# Designing a nanobody against a DUF2280 domain-containing protein

The target is a DUF2280 domain-containing protein from Sphingomonadaceae, and the binder is a nanobody. Residues are numbered sequentially along each chain, not by an antibody scheme.

Target sequence: MAELSNDAKLAIVQGLARFSTPAEVVVMVKDEFGIETTVQQVRTYNPDHPKFEAGEKWRTIFQAVRKAYLEDISAIPIASQAFRLNALQKNYD

Starting binder sequence: QVQLQESGGGLVQPGGSLRLSCAASGSFINISESGWYRQPPGKQREWVATITRSGYTFYADSVKGRFAISRDNAKNTVYLQMNDLKPEDTAVYYCNAEINGIESWGQGTQVTVSS

Here is the predicted structure of the unmutated complex.
Amino acid sequence: MAELSNDAKLAIVQGLARFSTPAEVVVMVKDEFGIETTVQQVRTYNPDHPKFEAGEKWRTIFQAVRKAYLEDISAIPIASQAFRLNALQKNYD
Amino acid sequence: QVQLQESGGGLVQPGGSLRLSCAASGSFINISESGWYRQPPGKQREWVATITRSGYTFYADSVKGRFAISRDNAKNTVYLQMNDLKPEDTAVYYCNAEINGIESWGQGTQVTVSS
């Protein structure tokens, strides 16, 4: 199994923090990084999941991204095209 | 192949400041994600700060508001500005970076905060 790069770990955490499902994250990691992962592996990066193992760095990043995301959707009308695209397709940069 | 070298450590009084540098040397350098870790005396290494490729920054709760990470891509250097230093910040500070797809660590620089 290929070791996840820090860029891939960051993408996983950002996706989960913005409410992508683990299955969507598995697809994104394969598409962007060429790495096969599993839903079980991805869930270890979610601090809200009982199997969280990633540590303080990734918890802190997750929480910061989640907070920023929730603040954005609270401040911006739900009809925002950029918001929907960001939530579904482009927040992995 | 690519080497990281920390500098800027030393002895400082509580409330003082230090700026750590981590310079990457070698051929054609593409730094993606980088950060700082520290190992206090007799304790495990702990995460301090991260800066992403796009420039977003993240900090451990224990340093938030006092430390600032930045990067200068032209110089292939990552910085840690440490302000309002406290005795509990005493540690060996290591920079870490993913460069050309390979994770690299520096040798460490000692920071001692003591009156």

Structures and binding effects alike are computed, not measured: each verdict reflects how favorably a structure prediction model judged the interface.

## CDR1 and CDR2 near Asn6, Asp7 and Lys57

**Step 1.** The binder bearing glutamate 33 to glycine and arginine 53 to glycine is predicted to stick to the target worse than the baseline, which here is the starting design. In that baseline, Glu33 in CDR1 hydrogen-bonds to the target's Asn6, packs against it, and forms a salt bridge with the target's Lys57. Arg53 in CDR2 pairs with the target's Asp7. Glycine has no side chain to make either salt bridge, which probably contributes. The model does not settle on a pose for the variant, so its new contacts are unknown. Neither edit is kept.

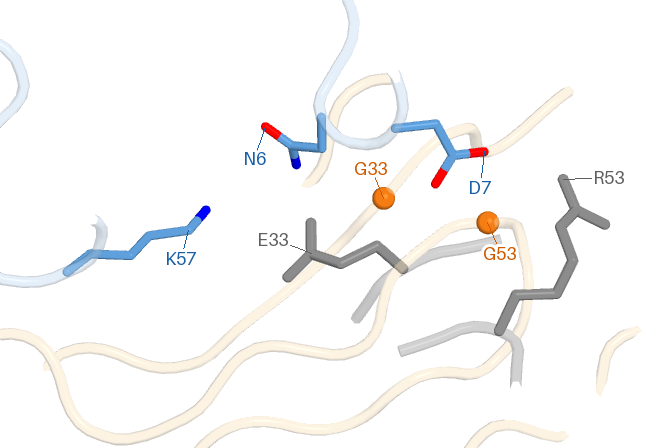
Close-up of glutamate 33 to glycine and arginine 53 to glycine, with the old side chains in gray, any new ones in orange, and the target's Asn6, Asp7 and Lys57 in blue. These views use one predicted model apiece and draw its polar contacts as dashes; the discussion ignores those that don't recur across predictions.

**Step 2.** Versus the baseline, glutamate 33 to aspartate with arginine 53 to glycine is predicted to bind worse. Aspartate keeps the negative charge that Lys57 favors, but its side chain is one carbon shorter, so it may reach its partners less well. Arg53's pairing with Asp7 is also removed, and the two effects cannot be separated. The baseline stays as it was.

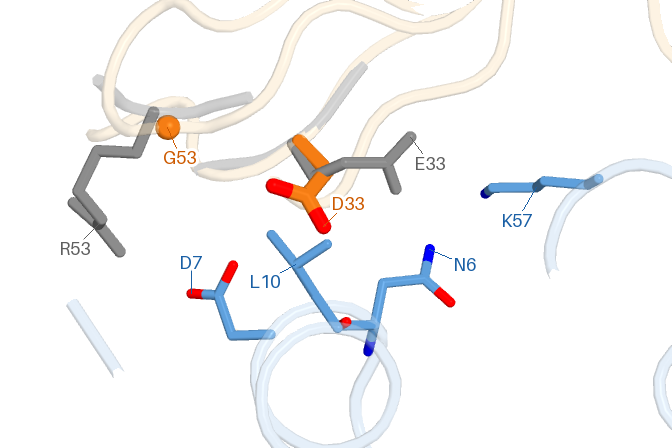
Glutamate 33 to aspartate and arginine 53 to glycine, laid onto the earlier design's pose, near the target's Asn6, Asp7, Leu10 and Lys57.

## CDR3 near Ser5, Asn6 and Asp7

**Step 3.** Binding of the binder after glutamate 98 to isoleucine and asparagine 100 to arginine is predicted to be worse than that of the baseline. Glu98 in CDR3 packs on the target's Ser5 and hydrogen-bonds to the backbone of Asn6, although its negative charge also lies close to that of Asp7. Isoleucine is bulky and greasy, perhaps a poor match for these polar neighbors. Asn100 has no steady contact in the baseline, so the role of Arg100 is unclear. Both edits are dropped.

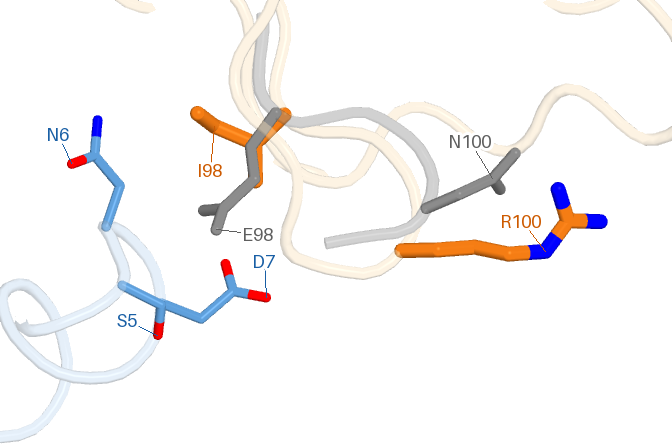
Close-up of glutamate 98 to isoleucine and asparagine 100 to arginine, with the target's Ser5, Asn6 and Asp7.

**Step 4.** The binder bearing tyrosine 59 to histidine and glutamate 103 to phenylalanine is predicted to stick to the target worse than the baseline. Before the change, Tyr59 in CDR2 only grazes the target's Thr60, and Glu103 in CDR3 only grazes Asn6. Contacts this slight do not explain the result, and no reliable pose shows what the new side chains do. The baseline is unchanged.

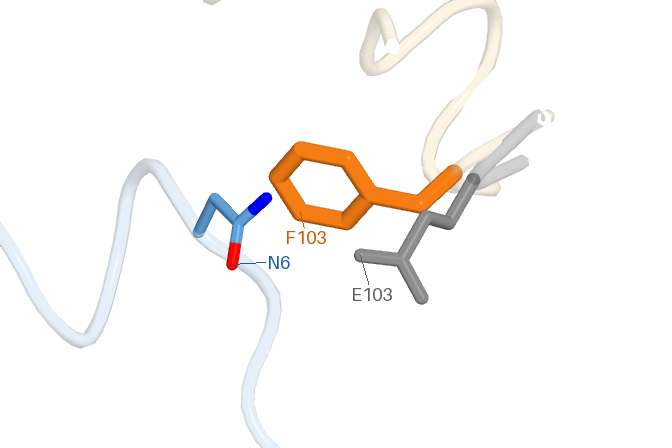
Glutamate 103 to phenylalanine, laid onto the earlier design's pose, beside the target's Asn6.

## All three loops across the site

**Step 5.** Versus the baseline, serine 32 to aspartate with tyrosine 59 to arginine is predicted to bind worse. Ser32 in CDR1 lies at the edge of the target's Asp7, touching it only lightly. An aspartate there brings a second negative charge near the first, so repulsion is a plausible cause. What Arg59 contributes cannot be told from the contacts. Neither edit carries forward.

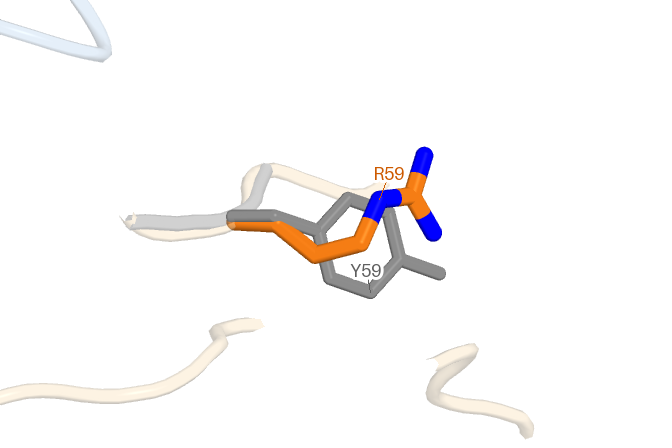
Tyrosine 59 to arginine, laid onto the earlier design's pose, with no target residue close enough to be drawn.

**Step 6.** Binding of the binder after threonine 50 to glutamine, tyrosine 59 to asparagine and glutamate 98 to asparagine is predicted to be worse than that of the baseline. Thr50 in CDR2 packs on the target's Lys57, Tyr59 makes only its light contact with Thr60, and Glu98 holds the Asn6 backbone. All three are disturbed at once, and without a dependable pose the contacts do not single out a culprit. The baseline stands.

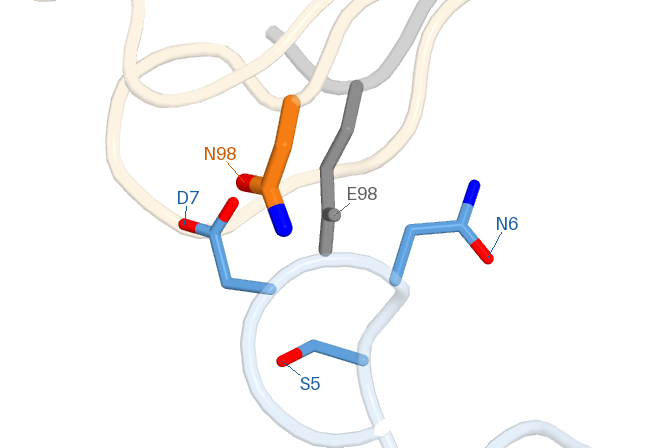
Close-up of glutamate 98 to asparagine, with the target's Ser5, Asn6 and Asp7.

**Step 7.** The binder bearing serine 32 to isoleucine, glutamate 33 to threonine and threonine 52 to asparagine is predicted to stick to the target worse than the baseline. Thr52 in CDR2 packs on the target's Leu10, while Glu33 bridges to Lys57. Threonine at position 33 is uncharged and cannot form that salt bridge, a likely part of the loss. The other two edits may matter as well. None is retained.

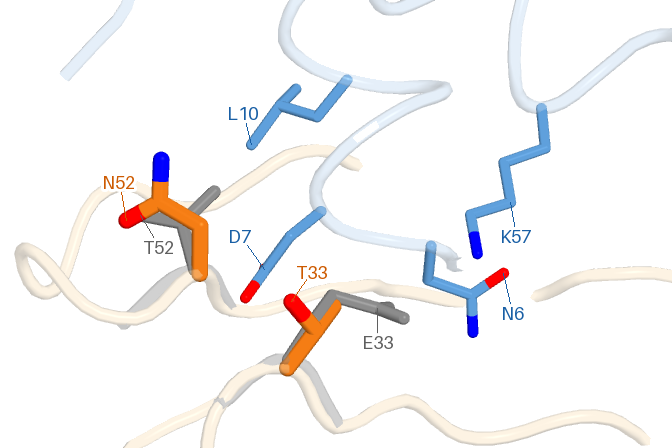
Glutamate 33 to threonine and threonine 52 to asparagine, laid onto the earlier design's pose, near the target's Asn6, Asp7, Leu10 and Lys57.

## CDR2 over Ile61 and Ala64

**Step 8.** Versus the baseline, threonine 52 to methionine, phenylalanine 58 to methionine and tyrosine 59 to leucine together are predicted to bind worse. Phe58 packs on the target's Ile61 and Ala64, a greasy patch. Methionine is also greasy but has no aromatic ring, so it may cover the patch less well. With three neighboring residues altered, that remains a guess. The baseline does not move.

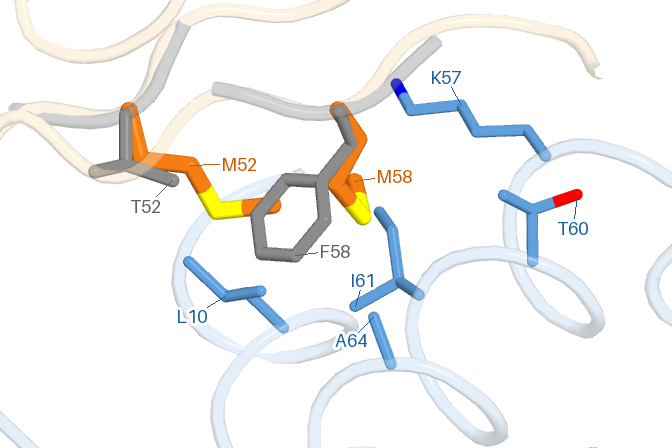
Threonine 52 to methionine and phenylalanine 58 to methionine, laid onto the earlier design's pose, near the target's Leu10, Lys57, Thr60, Ile61 and Ala64.

**Step 9.** Binding of the binder after glutamate 33 to glycine, phenylalanine 58 to tyrosine and glutamate 98 to glycine is predicted to be worse than that of the baseline. Glycine at 33 gives up the charge that pairs with Lys57, which may well count against the design; glycine at 98 also removes the side chain that bonds to the Asn6 backbone. Tyrosine keeps an aromatic ring at 58, but its own effect is hidden by the other two edits. All three are set aside.

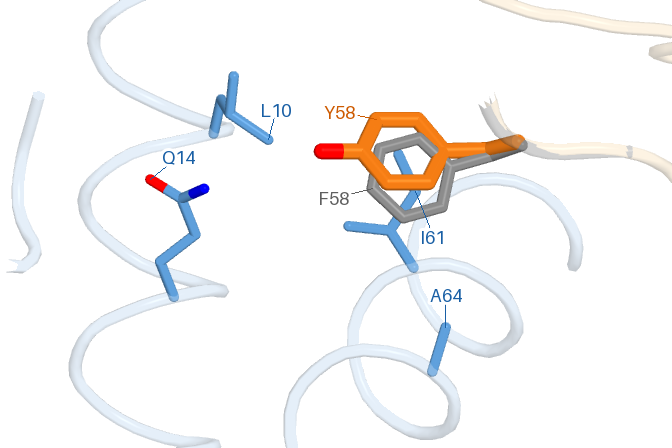
Phenylalanine 58 to tyrosine, laid onto the earlier design's pose, near the target's Leu10, Gln14, Ile61 and Ala64.

**Step 10.** The binder bearing arginine 53 to lysine and phenylalanine 58 to tyrosine is predicted to stick to the target far better than the baseline. Tyr58 still packs on Ile61 and Ala64, as Phe58 did. Lys53 keeps the positive charge but has no steady contact, so Arg53's salt bridge with Asp7 is gone. Elsewhere, the binder gains hydrogen bonds from Ser32 to Asp7, Asn96 to Asn6 and Glu98 to Ser5. This added polar contact is a likely reason for the gain, though neither edit can be credited alone. Both are carried forward in the new baseline.

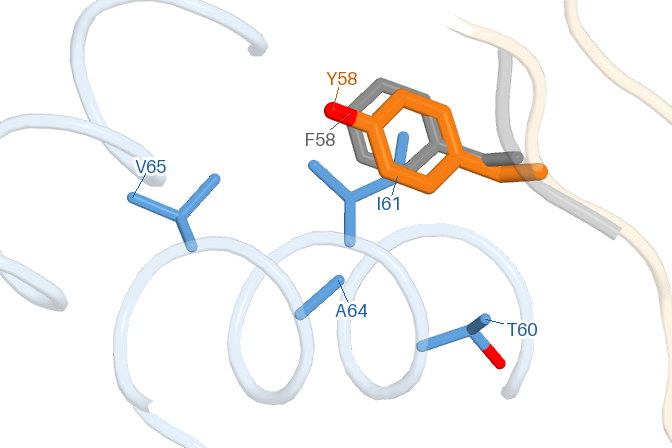
Close-up of phenylalanine 58 to tyrosine, with the target's Thr60, Ile61, Ala64 and Val65.

**Step 11.** Versus the baseline, tyrosine 58 to leucine with asparagine 96 to serine is predicted to bind far worse. Leucine is greasy but not aromatic, and it replaces the ring that packs on Ile61 and Ala64; losing that ring may be costly. Asn96 in CDR3 supplies one of the recently gained hydrogen bonds to Asn6, so serine there could also be to blame. The baseline keeps Tyr58 and Asn96.

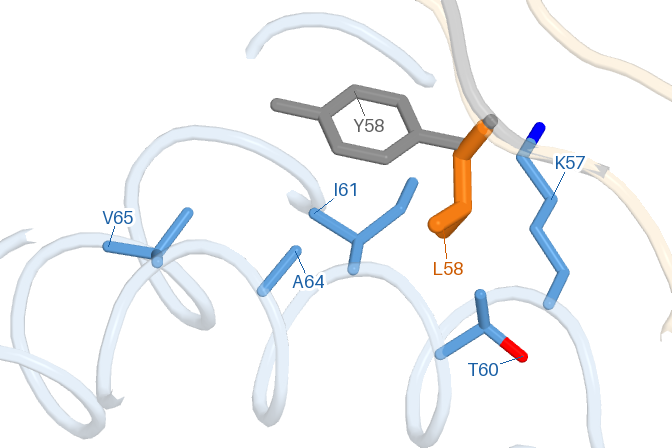
Tyrosine 58 to leucine, laid onto the earlier design's pose, near the target's Lys57, Thr60, Ile61, Ala64 and Val65.

## The loops around Asp7

**Step 12.** Binding of the binder after glutamate 33 to valine, threonine 52 to glutamate and glutamate 98 to threonine is predicted to be far worse than that of the baseline. Valine is uncharged, so the salt bridge from position 33 to Lys57 cannot form, one probable cost. The edits also alter Thr52's packing on Leu10 and Glu98's hydrogen bonds to Ser5 and to the backbones of Asn6 and Asp7. Their separate shares are unknown, and none is adopted.

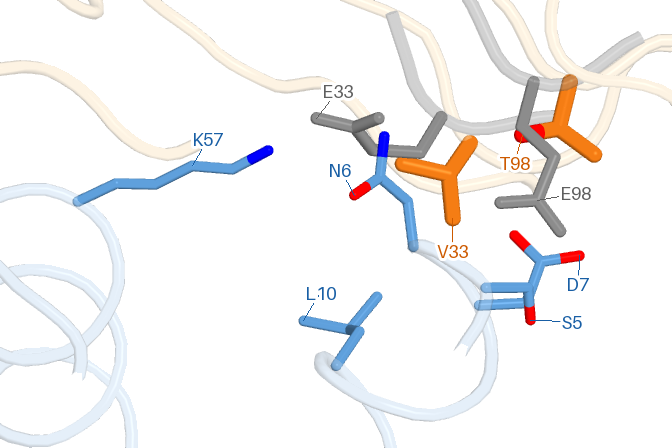
Close-up of glutamate 33 to valine and glutamate 98 to threonine, with the target's Ser5, Asn6, Asp7, Leu10 and Lys57.

**Step 13.** The binder bearing serine 32 to threonine, glutamate 98 to alanine and isoleucine 99 to lysine is predicted to stick to the target far better than the baseline. Thr32 packs on Asp7 in place of Ser32's hydrogen bond. Ala98 gives up Glu98's hydrogen bonds but still packs on Asn6 and Asp7, and Lys99 comes just within reach of Asp7. Glu33 now packs on Leu10, Tyr37 bonds to Asn6, and the backbone of Asn100 bonds to Asp7. In exchange, the hydrogen bonds to Asn6 from Glu33 and Asn96 disappear, as does Thr50's packing on Lys57. Less negative charge and more positive charge near Asp7 may explain the gain, but the three edits are not separated. All three join the baseline.

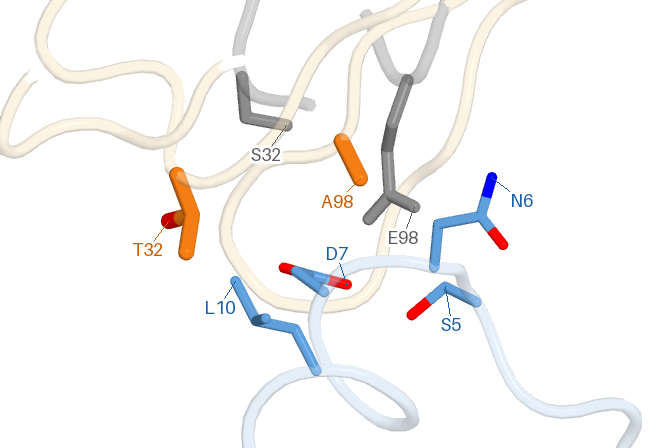
Close-up of serine 32 to threonine and glutamate 98 to alanine, with the target's Ser5, Asn6, Asp7 and Leu10.

## The CDR3 backbone and its neighbors

**Step 14.** Versus the baseline, asparagine 96 to glycine, lysine 99 to glutamine and glycine 101 to asparagine together are predicted to bind far worse. Asn96 and Lys99 now touch the target only lightly, but Gly101 hydrogen-bonds to Asp7 through its backbone. Adding a side chain at 101 may crowd that close approach. The pose is too uncertain to confirm it, and the baseline is kept.

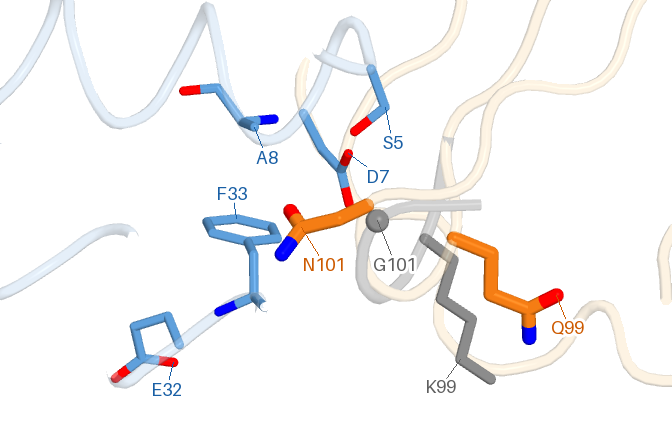
Lysine 99 to glutamine and glycine 101 to asparagine, laid onto the earlier design's pose, near the target's Ser5, Asp7, Ala8, Glu32 and Phe33.

**Step 15.** Binding of the binder after tyrosine 58 to threonine, lysine 99 to arginine and glutamate 103 to asparagine is predicted to be far worse than that of the baseline. Threonine is small and lacks the ring that covers Ile61 and Ala64, a likely weakness. Glu103, by now packed on Ser5 and Asn6 and hydrogen-bonded to Asn6 and its backbone, is replaced too. Arginine preserves the positive charge at 99, but its effect cannot be isolated. No edit is kept.

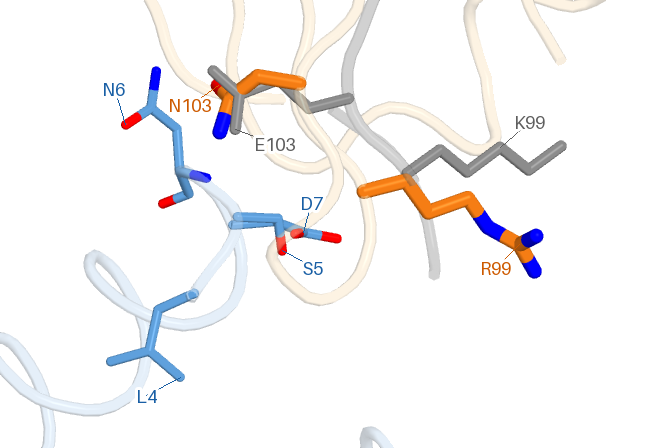
Lysine 99 to arginine and glutamate 103 to asparagine, laid onto the earlier design's pose, near the target's Leu4, Ser5, Asn6 and Asp7.

**Step 16.** The binder bearing tyrosine 59 to histidine and glycine 101 to lysine is predicted to stick to the target far worse than the baseline. Tyr59 still has only a light contact with Thr60, whereas Gly101 offers its backbone to Asp7. Lysine's charge might suit Asp7, but its long side chain may not fit where glycine sits. The baseline remains.

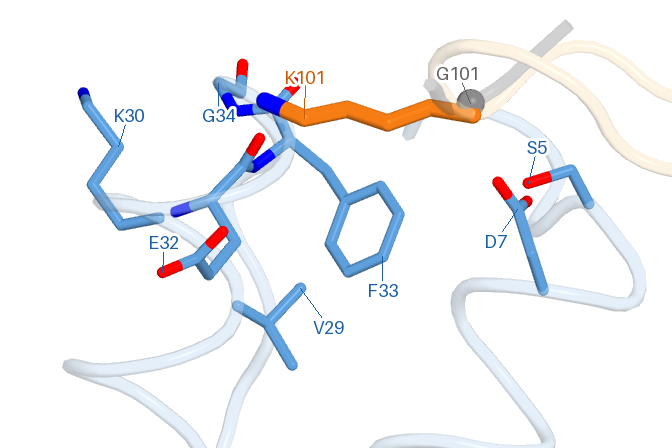
Glycine 101 to lysine, laid onto the earlier design's pose, near the target's Ser5, Asp7, Val29, Lys30, Glu32, Phe33 and Gly34.

**Step 17.** Versus the baseline, asparagine 100 to tyrosine with glutamate 103 to histidine is predicted to bind far worse. Asn100 bonds to Asp7 through its backbone, and Glu103 bonds to Asn6 through its side chain. Histidine differs from glutamate in both shape and charge, so it may not reproduce those bonds. The bulky Tyr100 could also be at fault. Neither edit goes forward.

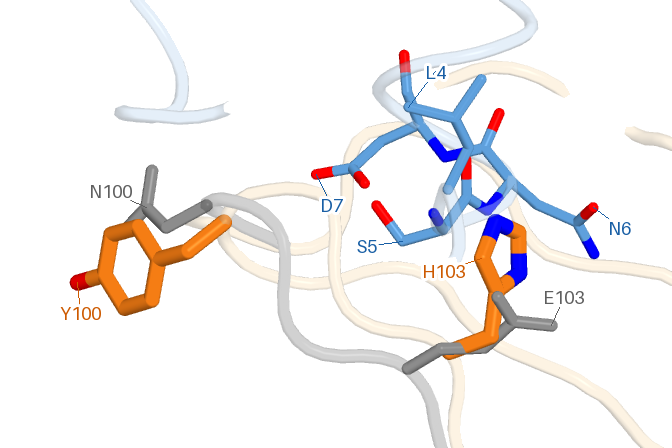
Asparagine 100 to tyrosine and glutamate 103 to histidine, laid onto the earlier design's pose, near the target's Leu4, Ser5, Asn6 and Asp7.

**Step 18.** Binding of the binder after glutamate 33 to glutamine, tyrosine 58 to asparagine and glutamate 103 to asparagine is predicted to be far worse than that of the baseline. Glutamine is close to glutamate in size but carries no charge, so the salt bridge with Lys57 is lost, a probable factor. The ring over Ile61 and Ala64 and the acid beside Asn6 go as well, leaving the blame shared. The baseline is unchanged.

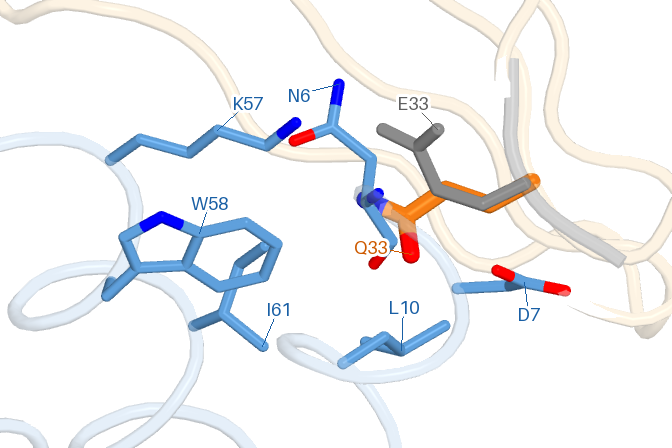
Glutamate 33 to glutamine, laid onto the earlier design's pose, near the target's Asn6, Asp7, Leu10, Lys57, Trp58 and Ile61.

## The final design

The overall best is the design from step 13, predicted to bind far better than the start. It carries serine 32 to threonine, arginine 53 to lysine, phenylalanine 58 to tyrosine, glutamate 98 to alanine and isoleucine 99 to lysine.

Final binder sequence: QVQLQESGGGLVQPGGSLRLSCAASGSFINITESGWYRQPPGKQREWVATITKSGYTYYADSVKGRFAISRDNAKNTVYLQMNDLKPEDTAVYYCNAAKNGIESWGQGTQVTVSS

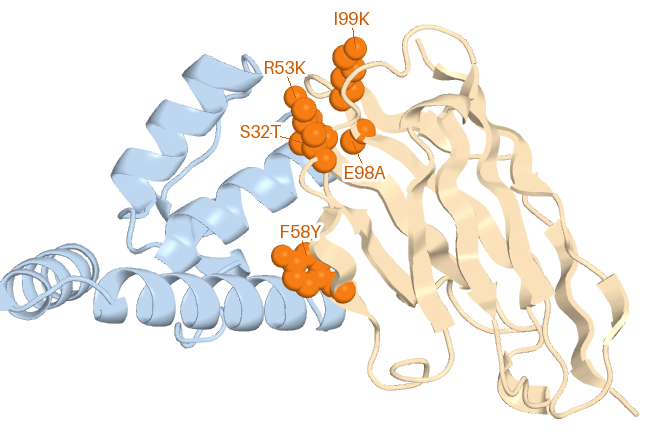
The whole final complex, with the target in pale blue, the binder in pale orange, and the side chains that differ from the start as orange spheres.

## What this target wants from a binder

The predictions favor an acid at binder position 33, facing the target's Lys57. Every replacement tried there falls short, including the shorter aspartate and the uncharged glutamine, though always alongside other edits. Position 58 calls for an aromatic ring over Ile61 and Ala64: phenylalanine and tyrosine both pack there, while designs with methionine, leucine, threonine or asparagine do worse.

Around Asp7, the predictions favor small side chains at 32 and 98, with threonine and alanine in the best design, and lysine at 99. Extra negative charge near Asp7 looks unwise. Removing it is not enough by itself, since several designs without Glu98 also fare worse. Glycine at 101 and asparagine at 100 are best left alone, because their backbones bond to Asp7 and no design that changes them improves. Glu103 also merits keeping for its bonds to Asn6.

Some positions remain less certain. Lysine at 53 belongs to a better design without making a steady contact, and changes at Tyr59 accompany only losses despite its slight contact. Tyr37 and Trp47, which contact Asn6 and Lys57, and Glu56, Lys57 and Thr60 respectively, were never varied; keeping them is the cautious choice, not a tested lesson.